# Mutating a minibinder against bacterial topoisomerase II

The target is bacterial topoisomerase II, possibly a single domain of it.

Target sequence: MARNQVIRFKLYLSYDQFLAVYQGIANTVNVRADDGRRIQFPASKIQRFLTKDGIQGYFEMELTPHNKFVAINRIA

Starting binder: NDDEEFTEKDEEEVEDHIEDIQILLDVDPERFLRNYRAAKAAYKMILRMLRKVKHKNPVLYRRVKRLKRRFKRELKKYAGRDFSGLDNQ

Predicted starting complex, target first:
């Protein structure tokens, strides 16, 4: 039985930087994970963490063995 | 007539966009709506959602219309703007 993948990354966006991402045609966030992989995902996946101070934290993305999105959570 | 289907995936996408705009209005409406490009993009998305769900999903249509009314009210309140000129474009 294959296990889900776990990918961790830091993300620091000011409120205005988040708005600029939202304004974009693709509306996606690009980050580099701890393991060196570049990850691109829809801003809607991270928007629930938005505050007046933007989005700041250390996050964990869970994927299926076939690289399908399961969840994203703030772990710090 | 079922030539074109409004799928569960289409419903999820519209619901996600509604939530996106609601969060921006809840967190810091003044900062969001005073950003002209962000506010205009959000309003255009509302219009797109209305066109997509019209005659396809009455429940979502009412939700997007309610969002549009809230957006227009808050846009005028915080930025003194009215994007109604875009409604027919």

Every structure and effect below comes from comparing computer-predicted complexes, and nothing is measured.

## D28S

Binder D28, in the loop after helix 1, rests against target Y15 and shares a backbone hydrogen bond with it. In the D28S variant, predicted recognition of the target is intact. Serine keeps both interactions, and binder V27 now reaches Y15 too, so the carboxylate seems dispensable. The starting design remains the parent, meaning the best design so far, on which each mutant is built.

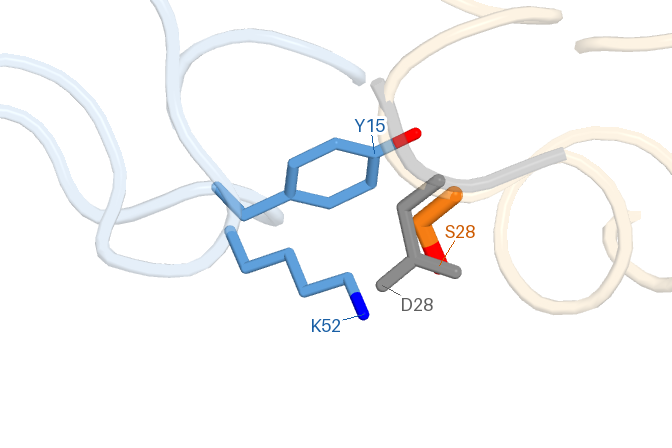
D28S beside target Y15 and K52, with the old side chain gray, the new one orange and target residues blue. Dashes in these pictures mark polar contacts in a single prediction; the text goes by what most predictions agree on, which may be fewer bonds.

## I21F

Binder I21, on helix 1, only grazes target Y22. Following I21F, the complex is predicted to be less stable, and the parent stays. The phenylalanine does lie against Y22, so the contacts don't explain the loss. More contact need not mean a better interface.

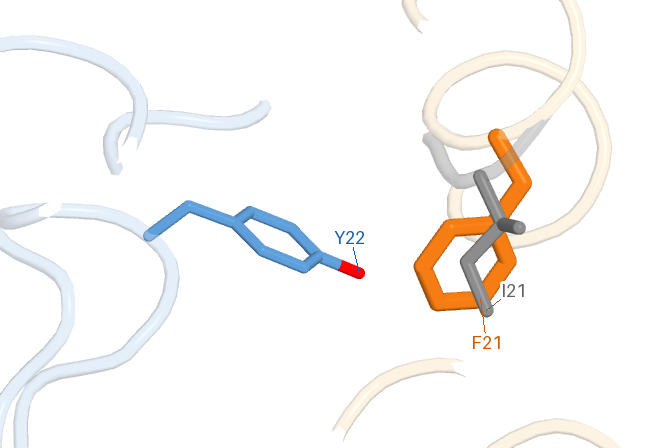
I21F next to target Y22.

## H17R/A38L

Binder H17, on helix 1, has no consistent partner, while A38, on helix 3, sits against target Q23. With H17R/A38L, modelled binding deteriorates sharply, and both are dropped. The binder can no longer be placed reliably. Leucine may be too large for the space around alanine, but neither mutation is isolated.

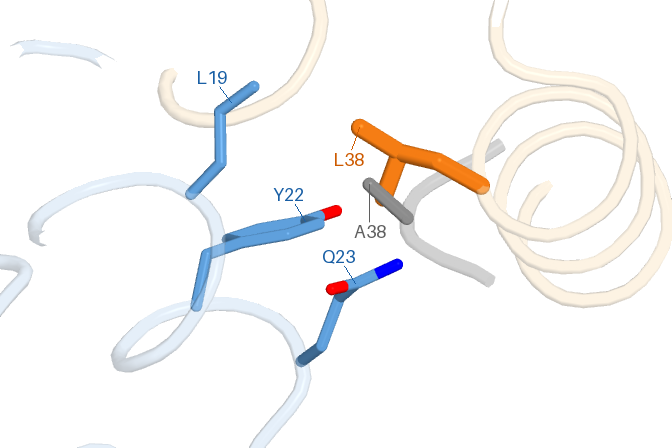
A38L with target L19, Y22 and Q23.

## D16V/R31D

Binder D16, on helix 1, brushes target Q47. Binder R31, on helix 2, leans on target Y15 and forms a salt bridge with the target's own D16. This mutant's predicted binding is greatly diminished, so the parent is kept. No dependable arrangement emerges. A plausible cause is repulsion, since an acid now replaces the partner of target D16.

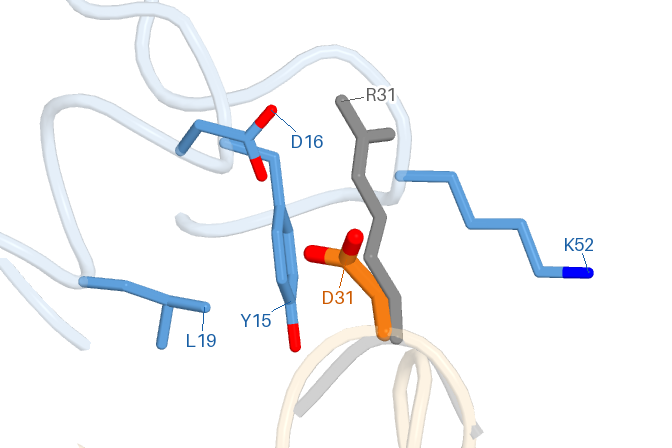
R31D laid onto the parent's pose, with target Y15, D16, L19 and K52.

## D28I/N35F

Both binder positions are in loops. D28 has its contact and backbone hydrogen bond with target Y15, while N35 touches target L19 and hydrogen bonds to Q23. Per the model, D28I/N35F probably impairs recognition severely, and it is discarded. The docking becomes uncertain. Bulky hydrophobic groups may fit these polar loop positions poorly, though either mutation could be responsible.

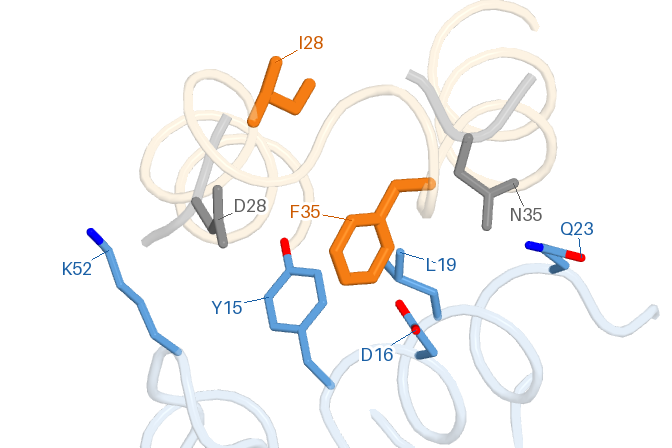
D28I and N35F overlaid on the parent's pose, with target Y15, D16, L19, Q23 and K52.

## D16V

Here binder D16, at the fringe of target Q47, changes alone. The D16V variant is expected to bind about as well as the parent, which stays. Valine skims target S44, and binder D20 loses its hydrogen bond to Q47. This tolerance points to R31D as the likely problem in D16V/R31D.

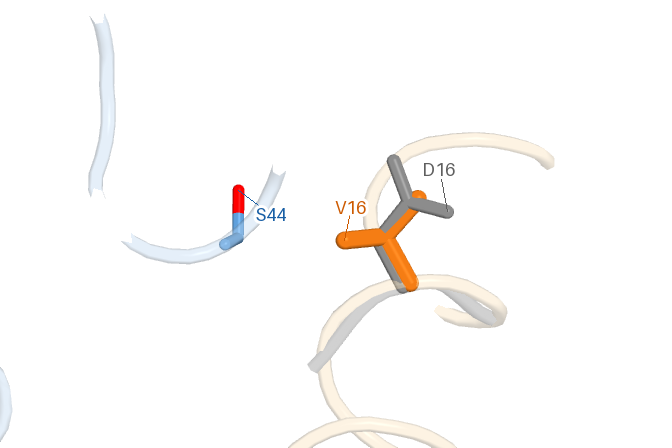
Binder D16V near target S44.

## D20T/R37N

Binder D20, on helix 1, contacts target Y22 and Q47 and hydrogen bonds to the latter. Binder R37, on helix 3, hardly reaches target Q23. In the D20T/R37N variant, predicted recognition is better, and it becomes the parent.

T20 retains the Y22 contact and the Q47 hydrogen bond, while N37 stays peripheral. Binder V27 picks up target Y15 and binder D28 picks up target K52, although binder N35 loses its bond to Q23. An uncharged residue may sit more comfortably beside the tyrosine ring, but the credit belongs to the pair.

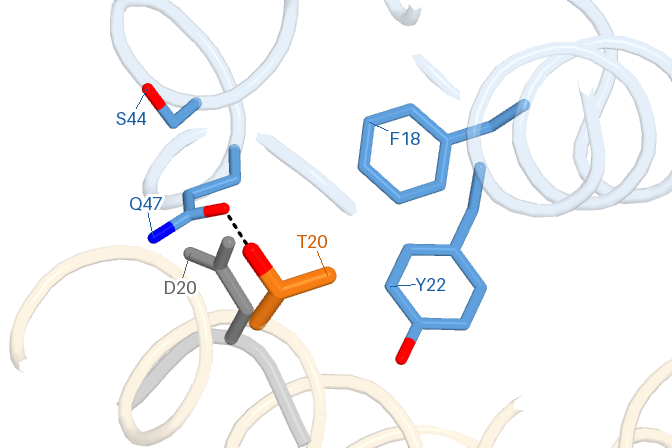
D20T among target F18, Y22, S44 and Q47.

## G85A

Binder G85 lies in a loop near the C terminus, with no lasting target contact. Following G85A, the modelled complex is about equally stable. Alanine finds no partner either, which probably explains the indifference, and glycine stays.

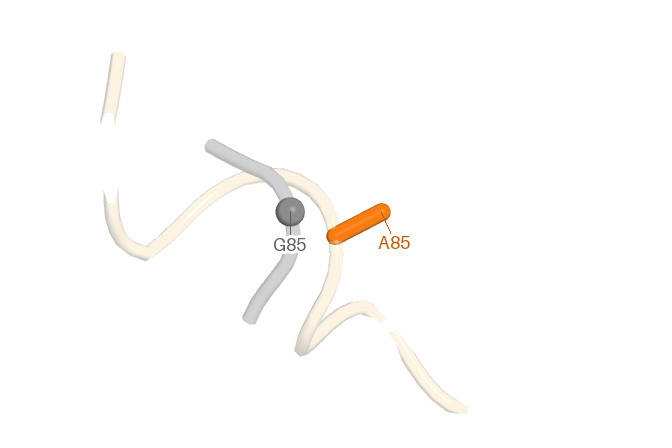
G85A, with no target residue close enough to draw.

## V27I/F32V

Binder V27, at the end of helix 1, nestles against target Y15, L50, T51 and K52. Binder F32, on helix 2, lightly touches target Y15 and L19. With V27I/F32V, computed binding deteriorates, so neither is kept.

I27 has the same partners, and V32 settles on L19. Binder I21 and L24 gain contacts with target Y22 and Y15 respectively, while binder D28 loses K52. These shifts don't clearly explain the decline.

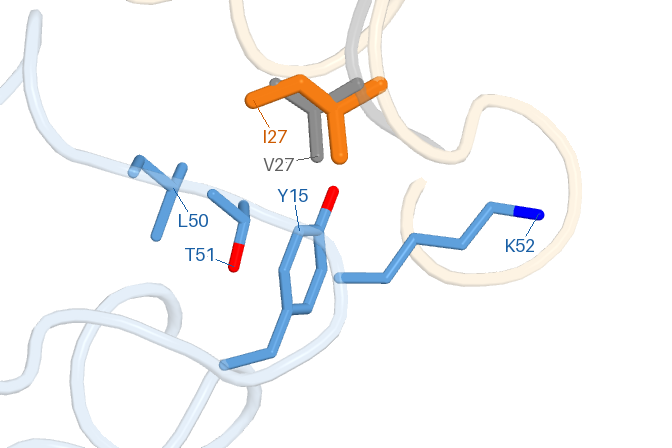
V27I with target Y15, L50, T51 and K52.

## E12D/R31Y/F32Y

Binder E12, on helix 1, has no regular contact. R31 engages target Y15 and D16, and F32 grazes target Y15 and L19. Predicted binding of this mutant is heavily diminished, and the parent stands. There is no trustworthy pose to inspect. Adjacent tyrosines might crowd the surface around Y15, but the three effects can't be separated.

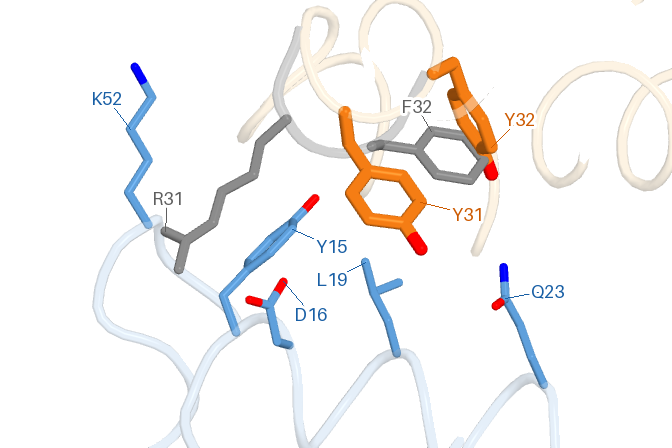
R31Y and F32Y with target Y15, D16, L19, Q23 and K52.

## I21V/D28E/R31V

Binder I21 skims target Y22, D28 contacts target Y15 and K52, and R31 touches Y15 while pairing with target D16. Per the model, these mutations probably leave recognition intact, and they are not carried forward.

V21 and E28 behave like their predecessors. V31 still meets Y15 but has no salt bridge, and binder L24 and F32 gain contact with Y15. The bridge therefore looks replaceable, at least in this combination.

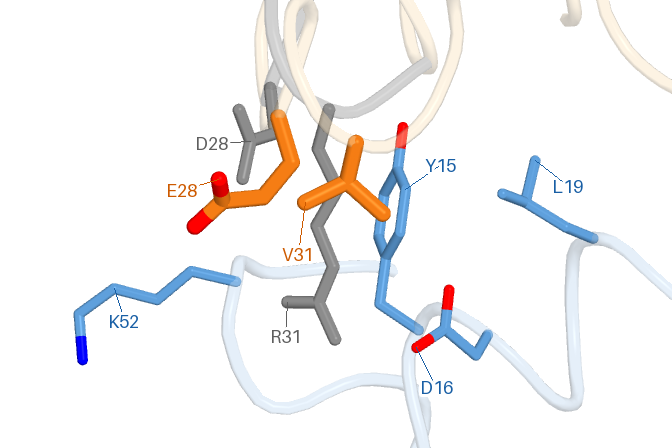
D28E and R31V with target Y15, D16, L19 and K52.

## E19W/T20N/I23A

All three sit on binder helix 1. E19 brushes target Q47, T20 touches target Y22 and hydrogen bonds to Q47, and I23 covers target Q47 and L50. The variant is expected to bind far less avidly than the parent and is set aside.

W19 remains marginal, N20 reaches target S44 but loses the Q47 bond, and A23 no longer reaches L50. Those losses plausibly outweigh new contacts from binder I21 and L24 to target Y22 and Y15.

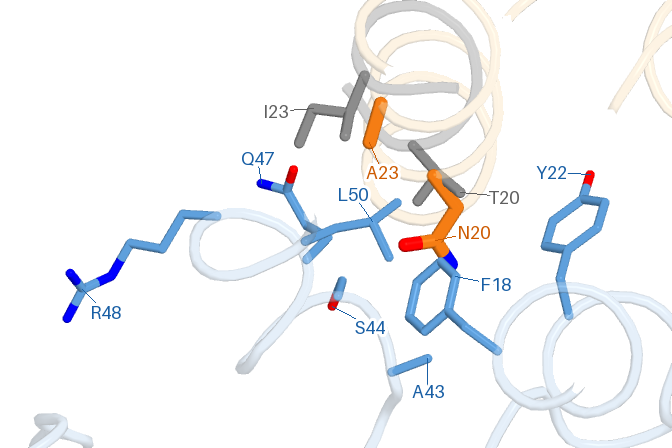
T20N and I23A with target F18, Y22, S44, Q47, R48 and L50.

## L24I/V27K

On binder helix 1, L24 fits against target F18, L19 and Y22, and V27 against target Y15 and the L50 to K52 loop. In the L24I/V27K variant, predicted recognition is much poorer, so the parent stays. No convincing complex forms in the model. Lysine would bring a positive charge to a partly hydrophobic patch beside target K52, a reasonable suspect, although L24I may contribute.

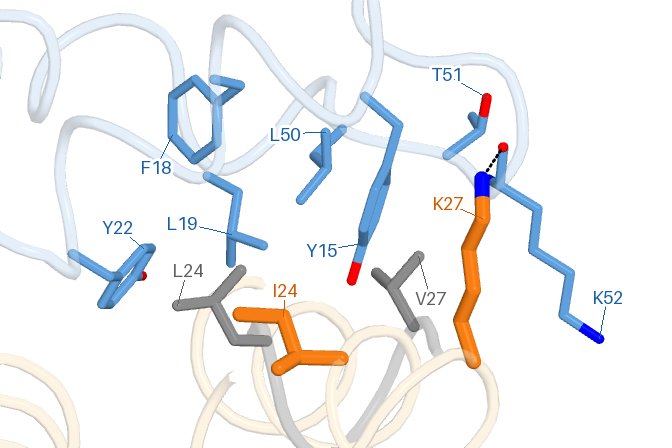
L24I and V27K with target Y15, F18, L19, Y22 and L50 to K52.

## F32V

Binder F32, in glancing contact with target Y15 and L19, now changes alone. Following F32V, the complex is predicted to be less stable, and phenylalanine is retained. V32 again rests on L19 and binder L24 again gains Y15, so the contacts offer no clear reason. Still, F32V could account for the V27I/F32V result without any harm from V27I.

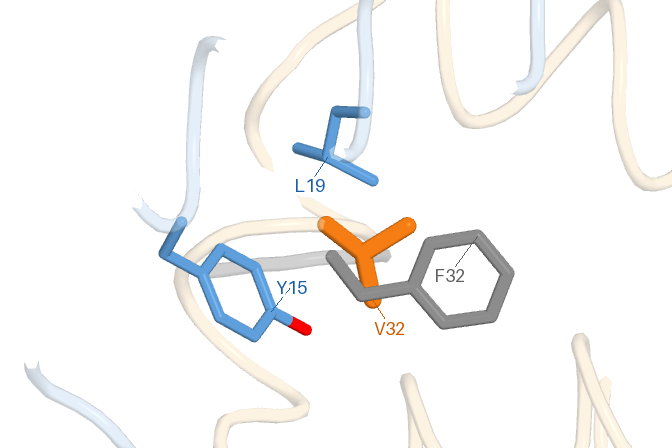
F32V beside target Y15 and L19.

## T20G

Binder T20 lies against target Y22 and hydrogen bonds to Q47. With T20G, modelled binding improves, making this the new parent.

Glycine scarcely touches Q47, and binder V27 loses target Y15. However, binder E12 and D16 both form salt bridges with target K45, and binder E19 hydrogen bonds to Q47. Glycine usually costs helix stability, but removing the side chain may let helix 1 settle so that its other residues engage.

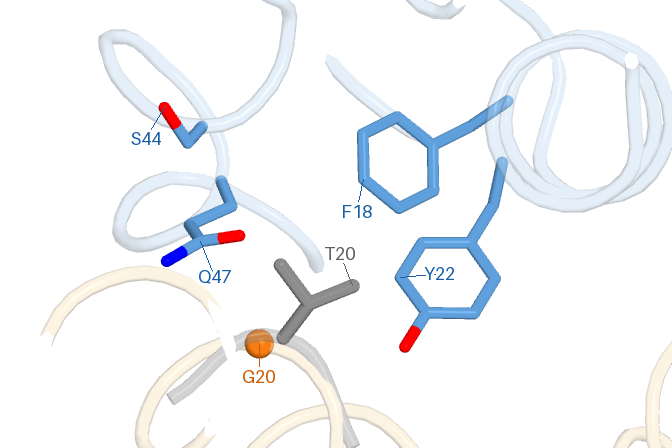
T20G among target F18, Y22, S44 and Q47.

## I23V/A38S

In this parent, binder I23 spans target Q47, R48 and L50, and binder A38 meets target L19 and Q23. The mutant's predicted binding is diminished, and it is dropped. V23 keeps only L50, S38 keeps only Q23, and binder A41 loses Q23. Thinner packing on both helices is the likely cause, with each mutation's share unknown.

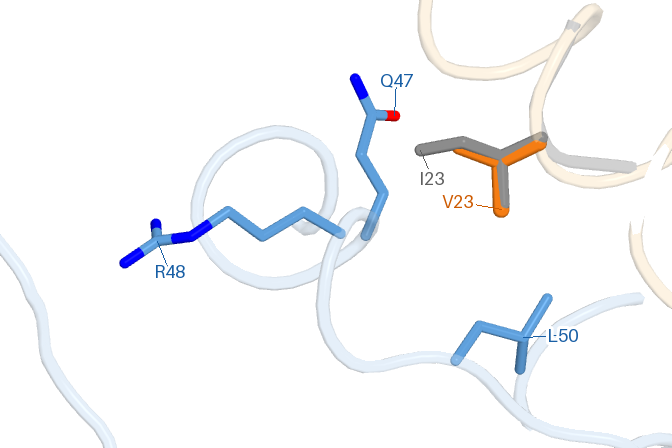
I23V with target Q47, R48 and L50.

## L24V/R34K/A41G

Binder L24 contacts target F18, L19 and Y22. R34, on helix 2, has no stable partner, and A41, on helix 3, touches target Q23. Per the model, L24V/R34K/A41G probably enhances recognition, and all three enter the parent.

V24 keeps F18 and Y22 and adds a backbone hydrogen bond with target Y15. K34 stays unengaged, and G41 just grazes Y22. Binder G20 and I21 gain backbone hydrogen bonds with Y22, V27 trades target L50 for Y15, and D28 and A38 lose target K52 and Q23 respectively. Smaller side chains may let Y22 approach the binder backbone, though no single mutation can be credited.

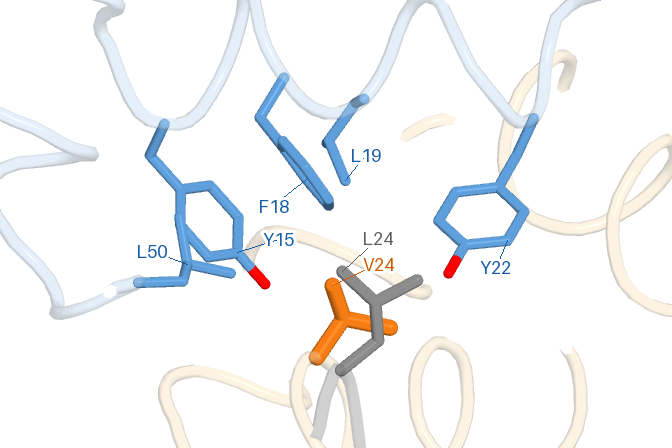
L24V with target Y15, F18, L19, Y22 and L50.

## I23S/R31Y

Binder I23 lies across target Q47, R48 and L50. Binder R31 contacts target Y15 and D16 and now also hydrogen bonds to the backbone of target K52. The I23S/R31Y variant is expected to bind much less avidly than the parent and is rejected. Its placement is too uncertain to read contacts. Lost hydrophobic packing at 23 and a poorly fitting ring at 31 would both agree with earlier mutants.

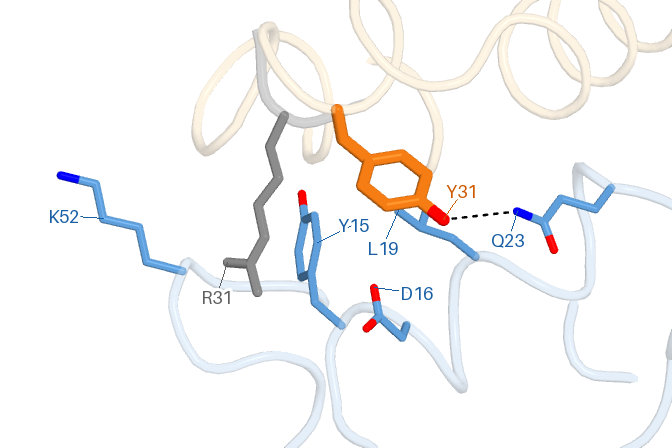
R31Y with target Y15, D16, L19, Q23 and K52.

## The resulting design and the target's preferences

The best design carries D20G/L24V/R34K/R37N/A41G. It is predicted to bind far better than the start, with a confidently modelled interface.

Final binder: NDDEEFTEKDEEEVEDHIEGIQIVLDVDPERFLKNYNAAKGAYKMILRMLRKVKHKNPVLYRRVKRLKRRFKRELKKYAGRDFSGLDNQ

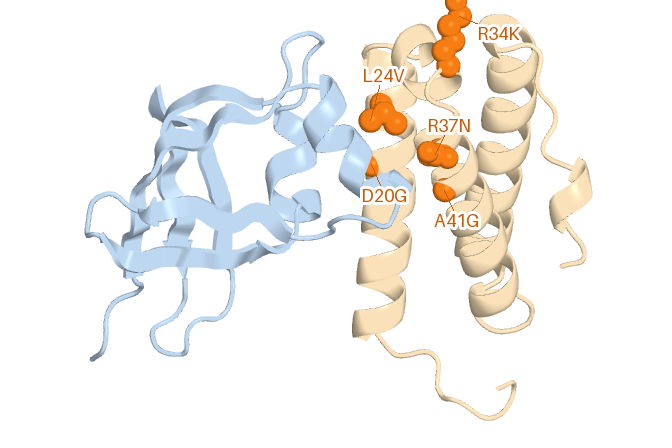
The final complex, with the target pale blue, the binder pale orange and side chains that differ from the start as orange spheres.

The predictions favor a close fit around target Y15, F18, L19 and Y22. Binder helix 1 carries much of it, doing best with glycine at 20, compact hydrophobic residues at 21, 24 and 27, and isoleucine at 23 across target Q47, R48 and L50. Binder E12 and E19 add polar links to target K45 and Q47.

Beyond that helix, the favored binder keeps F32 against target Y15, L19 and Y22, with A38 on L19 and A42 and M45 on Y22. Position 28 accepts several polar residues that preserve its backbone bond with Y15. Arginine suits 31, although valine is tolerated in one combination.

The predictions disfavor phenylalanine at 21, valine at 32 and, very likely, an acid at 31. On the weaker evidence of combined mutations, they also argue against shrinking 23, lysine at 27, tyrosine at 31, and bulky hydrophobic residues at 28, 35 or 38.